# Mutations in a minibinder against a Spirurina SH2 domain-containing protein

The starting design was a helical minibinder of 90 residues that could not be placed reliably on its target, an SH2 domain-containing protein from Spirurina. The target sequence may represent a single domain of that protein. All structures and changes in binding described here were predicted by computation, and none was observed experimentally.

Target sequence: MHCRTEWIYPIDENLEKQLRQVAYFCRFAHRNNVISALLEQSEGAFVIRLSESKRKCLALSVRVPFSHNPTGVSHYLIIRNNNGFKLRGSNKYFPSIPMLVTHHSVMPEQLPCRLIFAHWGNRWKCTETNNNYDYPPNDNDDKCSKVGNDNQ

Starting binder sequence: MSKEELERAALEAAREMAKNPLKGADRFFRLLAAALRRGITNISFYDNIEKVFEEMSKSENPENRQQGKETYEYIKWVKEEMEEKERRRR

Predicted structure:
């Protein structure tokens, strides 16, 4: 999705403050590290992370059923604009990331399973100062091109 | 954790969020999600949470007031869903 009206660059100060309060936000971890961590978790476990695409969108990475994605992890872009936050492809906007993930833990909508809150503790907070892991380029292209599945 | 302990914890978290939304929202929404997944249909529990956010929607702080209103409207929707689930069980 490349419509400019649906995207808000970069994380502003208020959003960053909010995201630093949640255990599921991962600012700096490499995509492979997120995937490995999610594979250790039950279906529905998730992480919110920065997409390092040119638009710097937020992404939702989810441990999904292998029947949906043989790799066991799917990635979904989160669109932010003046209406709030939504998953790409959805018509539902939410005022905040916590409300978005809470809703999808009860009603999965277009997700293949309900989200669950894994016990991340401080796992994603310790990498901030010494790791400059970025999401690999083209995570949007993975959704738009034929790949193993979700690698969005 | 028993359903009653979860209800108590979620209500406490709602009150914490009403006082300090930046720090309290994550805990409240995580506990609310747990309550919903456990199928808690105790209307008194949802009424008490609704009252917390109704009061928050009257906050003198404009950001807290807006967040209180948004959360209040979401809790109203949740309560209606839980009331419908309870009717279907009868």

Each mutant was built from and compared with the current lead, the best design up to that point.

## Arg37Trp

Arg37Trp, in binder helix 2, was inferior to the starting design by the score. It exchanged a flexible, positively charged side chain for a bulky aromatic one. Neither design had a dependable pose, so contacts could not explain the difference, and Arg37 was retained.

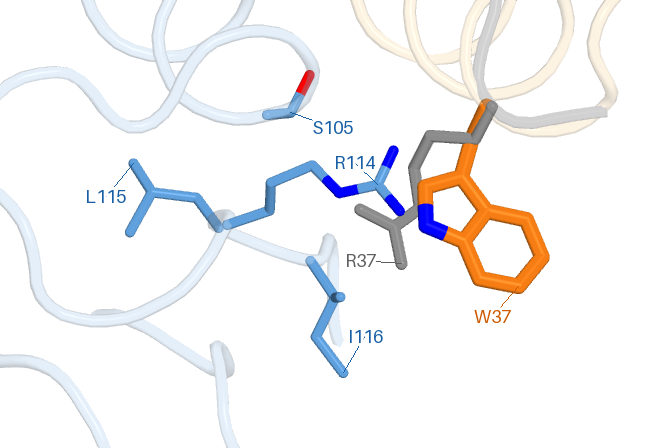
Arg37Trp, with the old side chain in gray, the new one in orange, and target Ser105, Arg114, Leu115 and Ile116 in blue. In every panel, a dashed line is a polar contact in that particular model; the text counts only contacts that most of the models share.

## Lys23Pro and Arg30Ser

Combining Lys23Pro and Arg30Ser in helix 2 gave an inferior score. The binder lost two positive charges and remained without a settled position. Proline can also disturb a helix, but the effects of the two mutations could not be separated. Both were dropped.

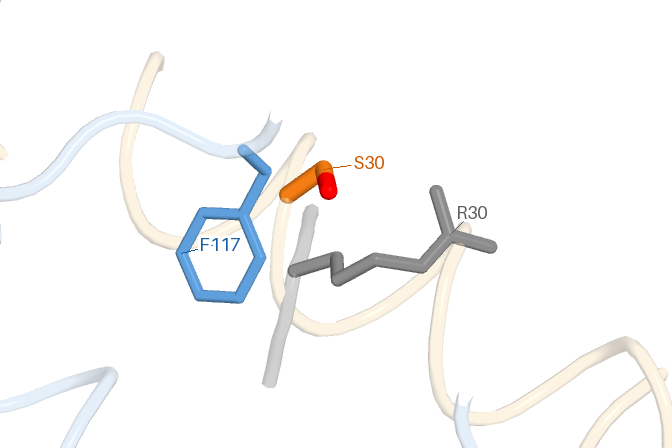
Arg30Ser, shown with target Phe117.

## Phe29Met

By the score, the helix 2 mutant Phe29Met was inferior to the starting design. Methionine preserved hydrophobic character while giving up the rigid aromatic ring. There was no trustworthy interface in which to trace the effect, and phenylalanine stayed.

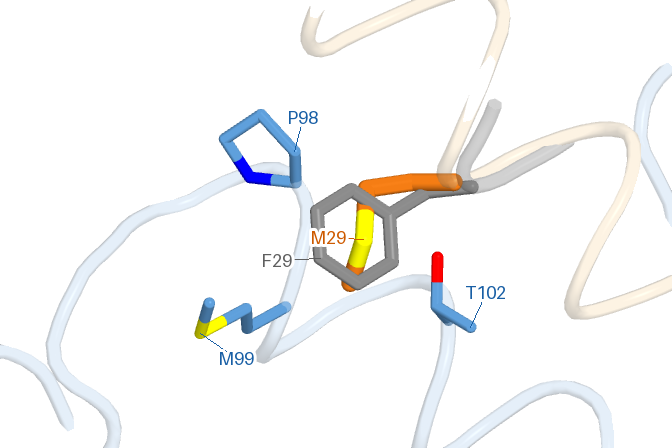
Phe29Met, shown with target Pro98, Met99 and Thr102.

## Arg30Met

Arg30Met also scored as inferior. Replacing this helix 2 charge with a long nonpolar side chain left the binder's placement unresolved, along with the reason for the decline. The mutation was discarded.

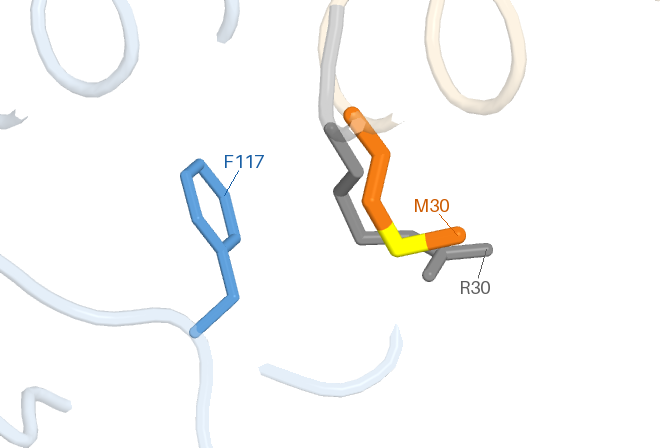
Arg30Met, shown with target Phe117.

## Phe29Val

Phe29Val produced a mutant inferior by the score, again with no reliable pose. Valine is smaller than phenylalanine and less favorable in a helix. Together with the methionine result, this tentatively suggested that hydrophobicity alone was insufficient at position 29. The starting design remained the current lead.

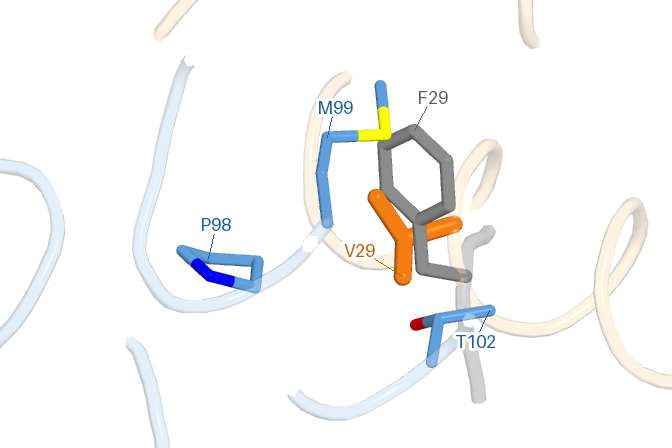
Phe29Val, shown with target Pro98, Met99 and Thr102.

## Ala25Ile

Ala25Ile, in helix 2, was far superior to the starting design by the score. The binder now adopted a well-defined pose, with Ile25 resting against Gln18 and Pro98, both in helical parts of the target. The larger, branched hydrocarbon probably filled space that alanine's methyl group could not reach, between the proline ring and the glutamine side chain. This mutant became the current lead.

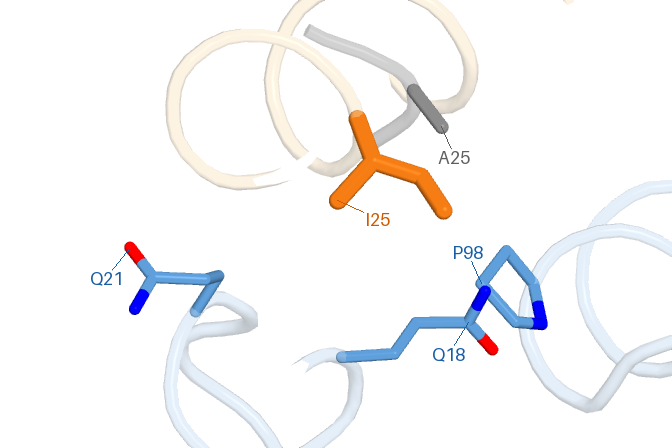
Ala25Ile, shown with target Gln18, Gln21 and Pro98.

## Leu22Val and Glu70Leu

With Leu22Val in helix 2 and Glu70Leu in helix 4, the score was far inferior to that of the current lead. Binder Leu22 had lain against target Lys17 and Gln21, and binder Glu70 against Pro95 in a target loop, but the mutant could no longer be placed with confidence. Valine's shorter reach or the loss of glutamate's charge may have been responsible. Neither mutation was tested alone, and neither was kept.

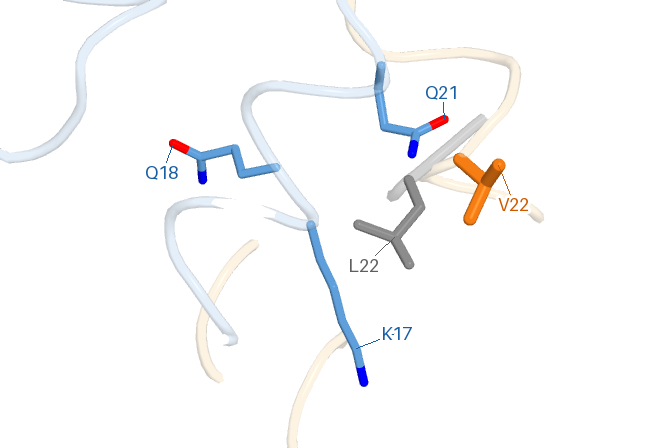
Leu22Val, shown with target Lys17, Gln18 and Gln21.

## Gln67Val

Gln67Val, in helix 4, left the score essentially unchanged. The glutamine had only grazed target Gln18, and valine made no consistent contact. A hydrogen bond from binder Arg37 to the backbone of target Leu115 also disappeared, suggesting that neither interaction contributed much. The mutation was not adopted.

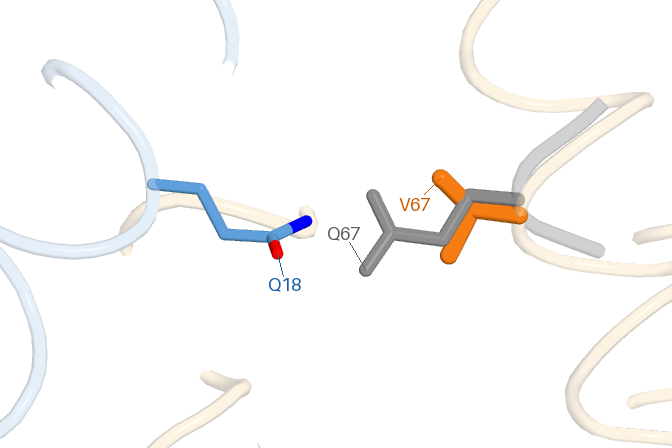
Gln67Val, shown with target Gln18.

## Ile25Glu

The Ile25Glu mutant was far inferior by the score. Glutamate still touched target Pro98 and formed a hydrogen bond to target Ser96, but lacked isoleucine's contact with Gln18. Binder Tyr74 also gained a hydrogen bond to target His103. Along helix 2, however, binder Phe29, Ala33 and Arg37 lost their packing against target Pro98, Phe117 and Ser105, respectively. The new bonds apparently could not offset the lost packing and the likely cost of partly burying a charge. Ile25 was retained.

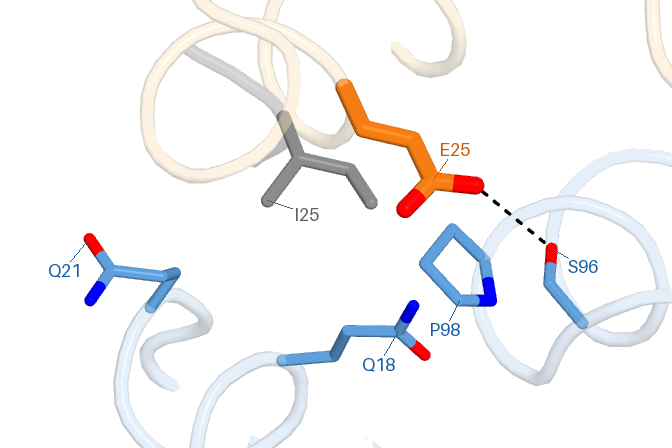
Ile25Glu, shown with target Gln18, Gln21, Ser96 and Pro98.

## Ile25Ser

Ile25Ser likewise scored as far inferior. Where isoleucine had met target Gln18 and Pro98, serine held no stable contact, and binder Arg37 lost its packing against target Ser105. Because alanine, serine and glutamate all fell well short of isoleucine, the position appeared to need both bulk and nonpolar character. The current lead was unchanged.

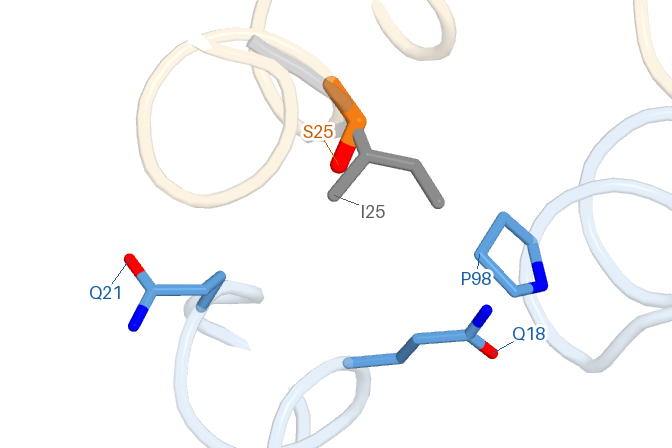
Ile25Ser, shown with target Gln18, Gln21 and Pro98.

## Thr71Asn

Thr71Asn, in helix 4, proved superior by the score. Threonine had made only marginal contact with target Met99, whereas asparagine packed against it, perhaps because its side chain extends farther. The hydrogen bond from binder Arg37 to the backbone of target Leu115 was lost, again appearing dispensable. Asn71 joined Ile25 in the current lead.

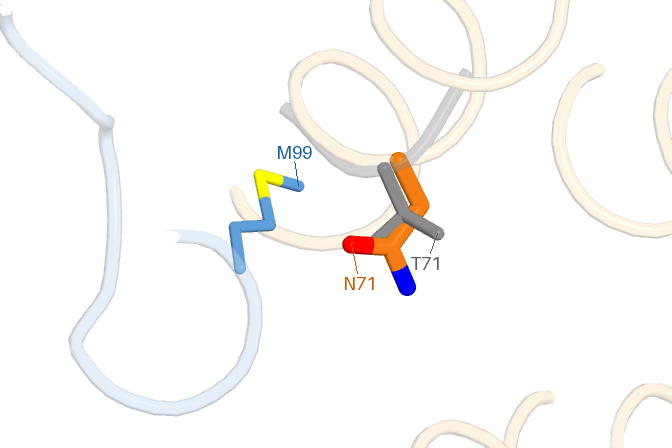
Thr71Asn, shown with target Met99.

## Glu80Lys

Glu80Lys scored about level with the current lead. Neither side chain at this helix 4 position engaged the target consistently, which probably explained why a full charge reversal mattered so little. Glu80 was kept.

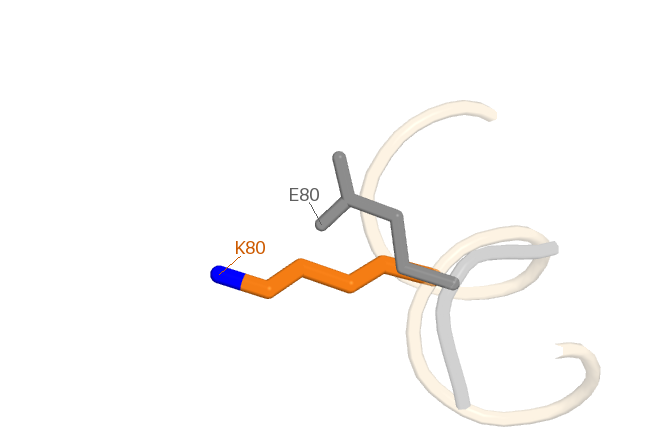
Glu80Lys, with no target residue near enough to be drawn.

## Tyr74Phe and Trp77Tyr

Together, Tyr74Phe and Trp77Tyr in helix 4 made the design superior by the score. Binder Tyr74 had packed against target Met99, while Phe74 reached both Met99 and Thr102. Binder Trp77 had merely brushed target His103, while Tyr77 settled against it. Meanwhile, binder Asn71 slipped to a glancing contact with target Met99.

Removing the hydroxyl at position 74 may have suited the nonpolar surfaces of methionine and threonine, and the smaller ring at position 77 may have fitted more easily beside histidine. Neither mutation could be credited alone, and both entered the current lead.

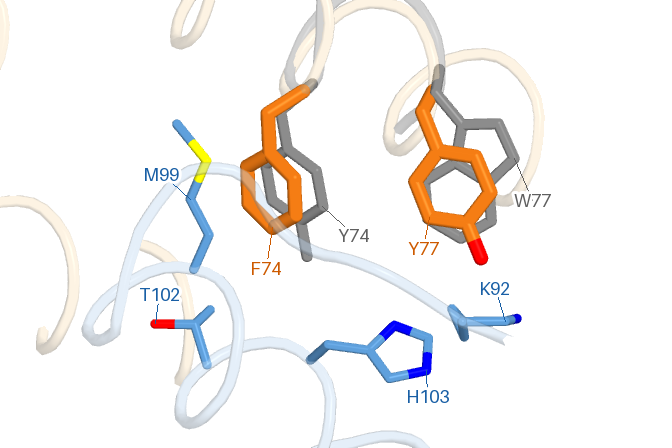
Tyr74Phe and Trp77Tyr, shown with target Lys92, Met99, Thr102 and His103.

## Asn71Leu and Phe74Leu

The helix 4 pair Asn71Leu and Phe74Leu was far inferior by the score. Before the change, Asn71 had lightly touched target Met99, and Phe74 had covered target Met99 and Thr102. Afterward there was no dependable pose. Leucine may have been a poor substitute for the broad aromatic face, although the mutation at position 71 could also have contributed. Both were rejected.

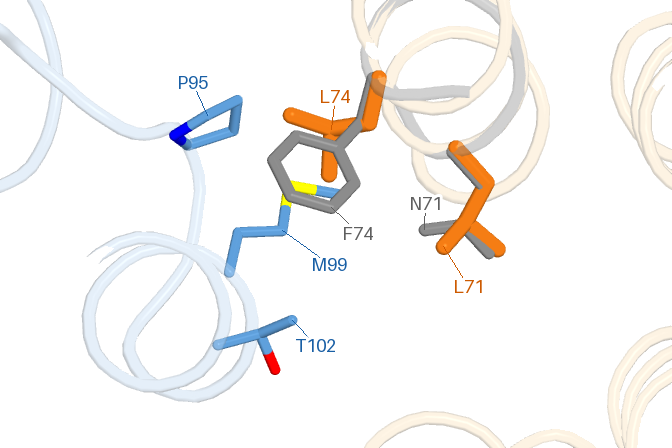
Asn71Leu and Phe74Leu, overlaid on the earlier design's pose, with target Pro95, Met99 and Thr102.

## Gly39Ile

Gly39Ile, in a binder loop, made no appreciable difference to the score. Neither residue maintained contact with the target. Binder Arg30 gained a hydrogen bond to the backbone of target Ala118 without evident benefit, and the mutation was not carried forward.

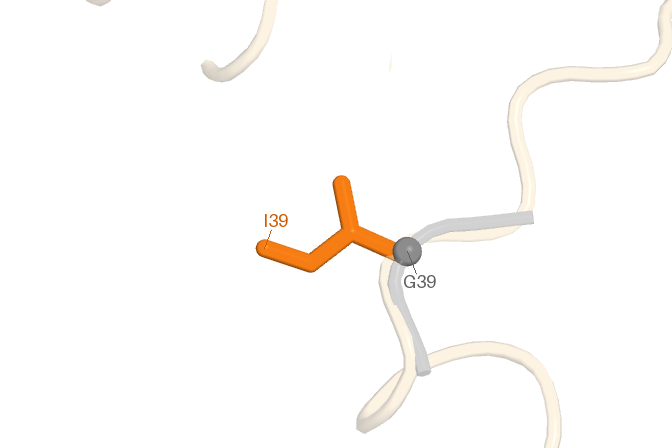
Gly39Ile, with no target residue near enough to be drawn.

## Leu22Ala and Phe29Met

Leu22Ala with Phe29Met, both in helix 2, yielded a far inferior score. Leu22 had packed against target Lys17, Gln18 and Gln21, and Phe29 against target Pro98, Met99 and Thr102. The mutant lost its defined pose, plausibly because packing was reduced at both patches. Phe29Met alone had been unfavorable in the starting design, but that did not establish its share here. Neither mutation was kept.

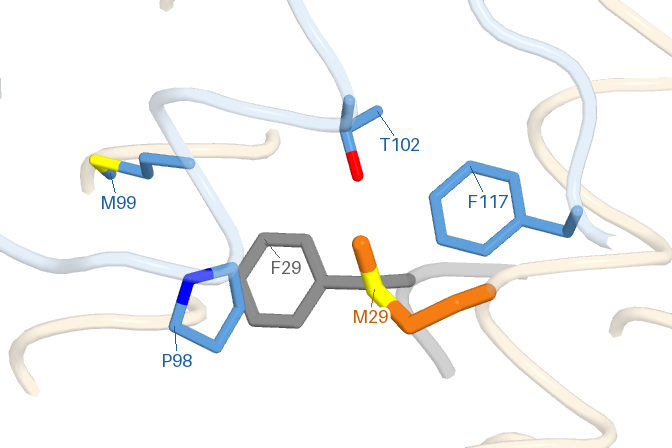
Phe29Met, shown with target Pro98, Met99, Thr102 and Phe117.

## The final design and the target's preferences

The best design overall carried Ala25Ile, Thr71Asn, Tyr74Phe and Trp77Tyr. It was far superior to the starting design by the score, and its interface was predicted with confidence.

Final binder sequence: MSKEELERAALEAAREMAKNPLKGIDRFFRLLAAALRRGITNISFYDNIEKVFEEMSKSENPENRQQGKENYEFIKYVKEEMEEKERRRR

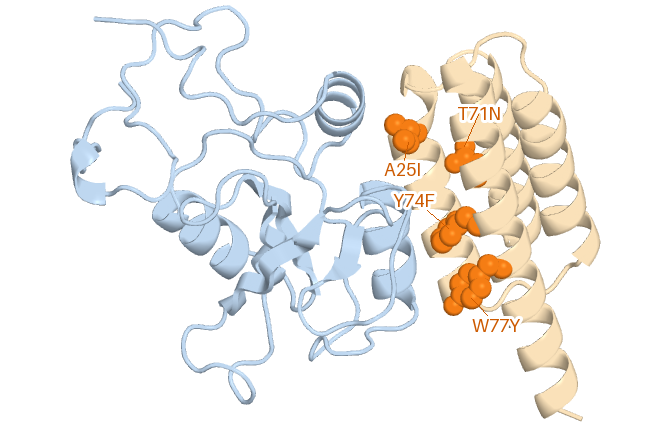
The final complex, with the target in pale blue, the binder in pale orange, and side chains that differ from the start as orange spheres.

Binder helix 2 supplied most of the modelled interface. Leu22, Ile25 and Asp26 lay along the target patch of Lys17, Gln18, Gln21 and Val22, with Ile25 also reaching Pro98. Binder Phe29, Leu32 and Leu36 followed the helical target surface of Pro98, Met99, Thr102 and Val106, while binder Arg30 and Ala33 met target Phe117. Binder Arg37 formed a hydrogen bond to the backbone of target Ser105, although it sat close to the like charge of target Arg114. From helix 4, Glu70, Phe74 and Tyr77 contacted target Pro95, Met99, Thr102 and His103.

The predictions most clearly favored a bulky nonpolar side chain, isoleucine, at binder position 25, and disfavored small or charged residues there. They preferred asparagine to threonine at 71 and, in the unplaced starting design, phenylalanine at 29 and arginine at 30 and 37. Paired mutations supported, less directly, leucine at 22, phenylalanine at 74 and tyrosine at 77. The changes to avoid appeared to be shortening Leu22, removing the rings at 29 or 74, and trading packing for hydrogen bonds. Mutations at 67, 80 and 39, which had little or no target contact, brought no appreciable gain in predicted binding.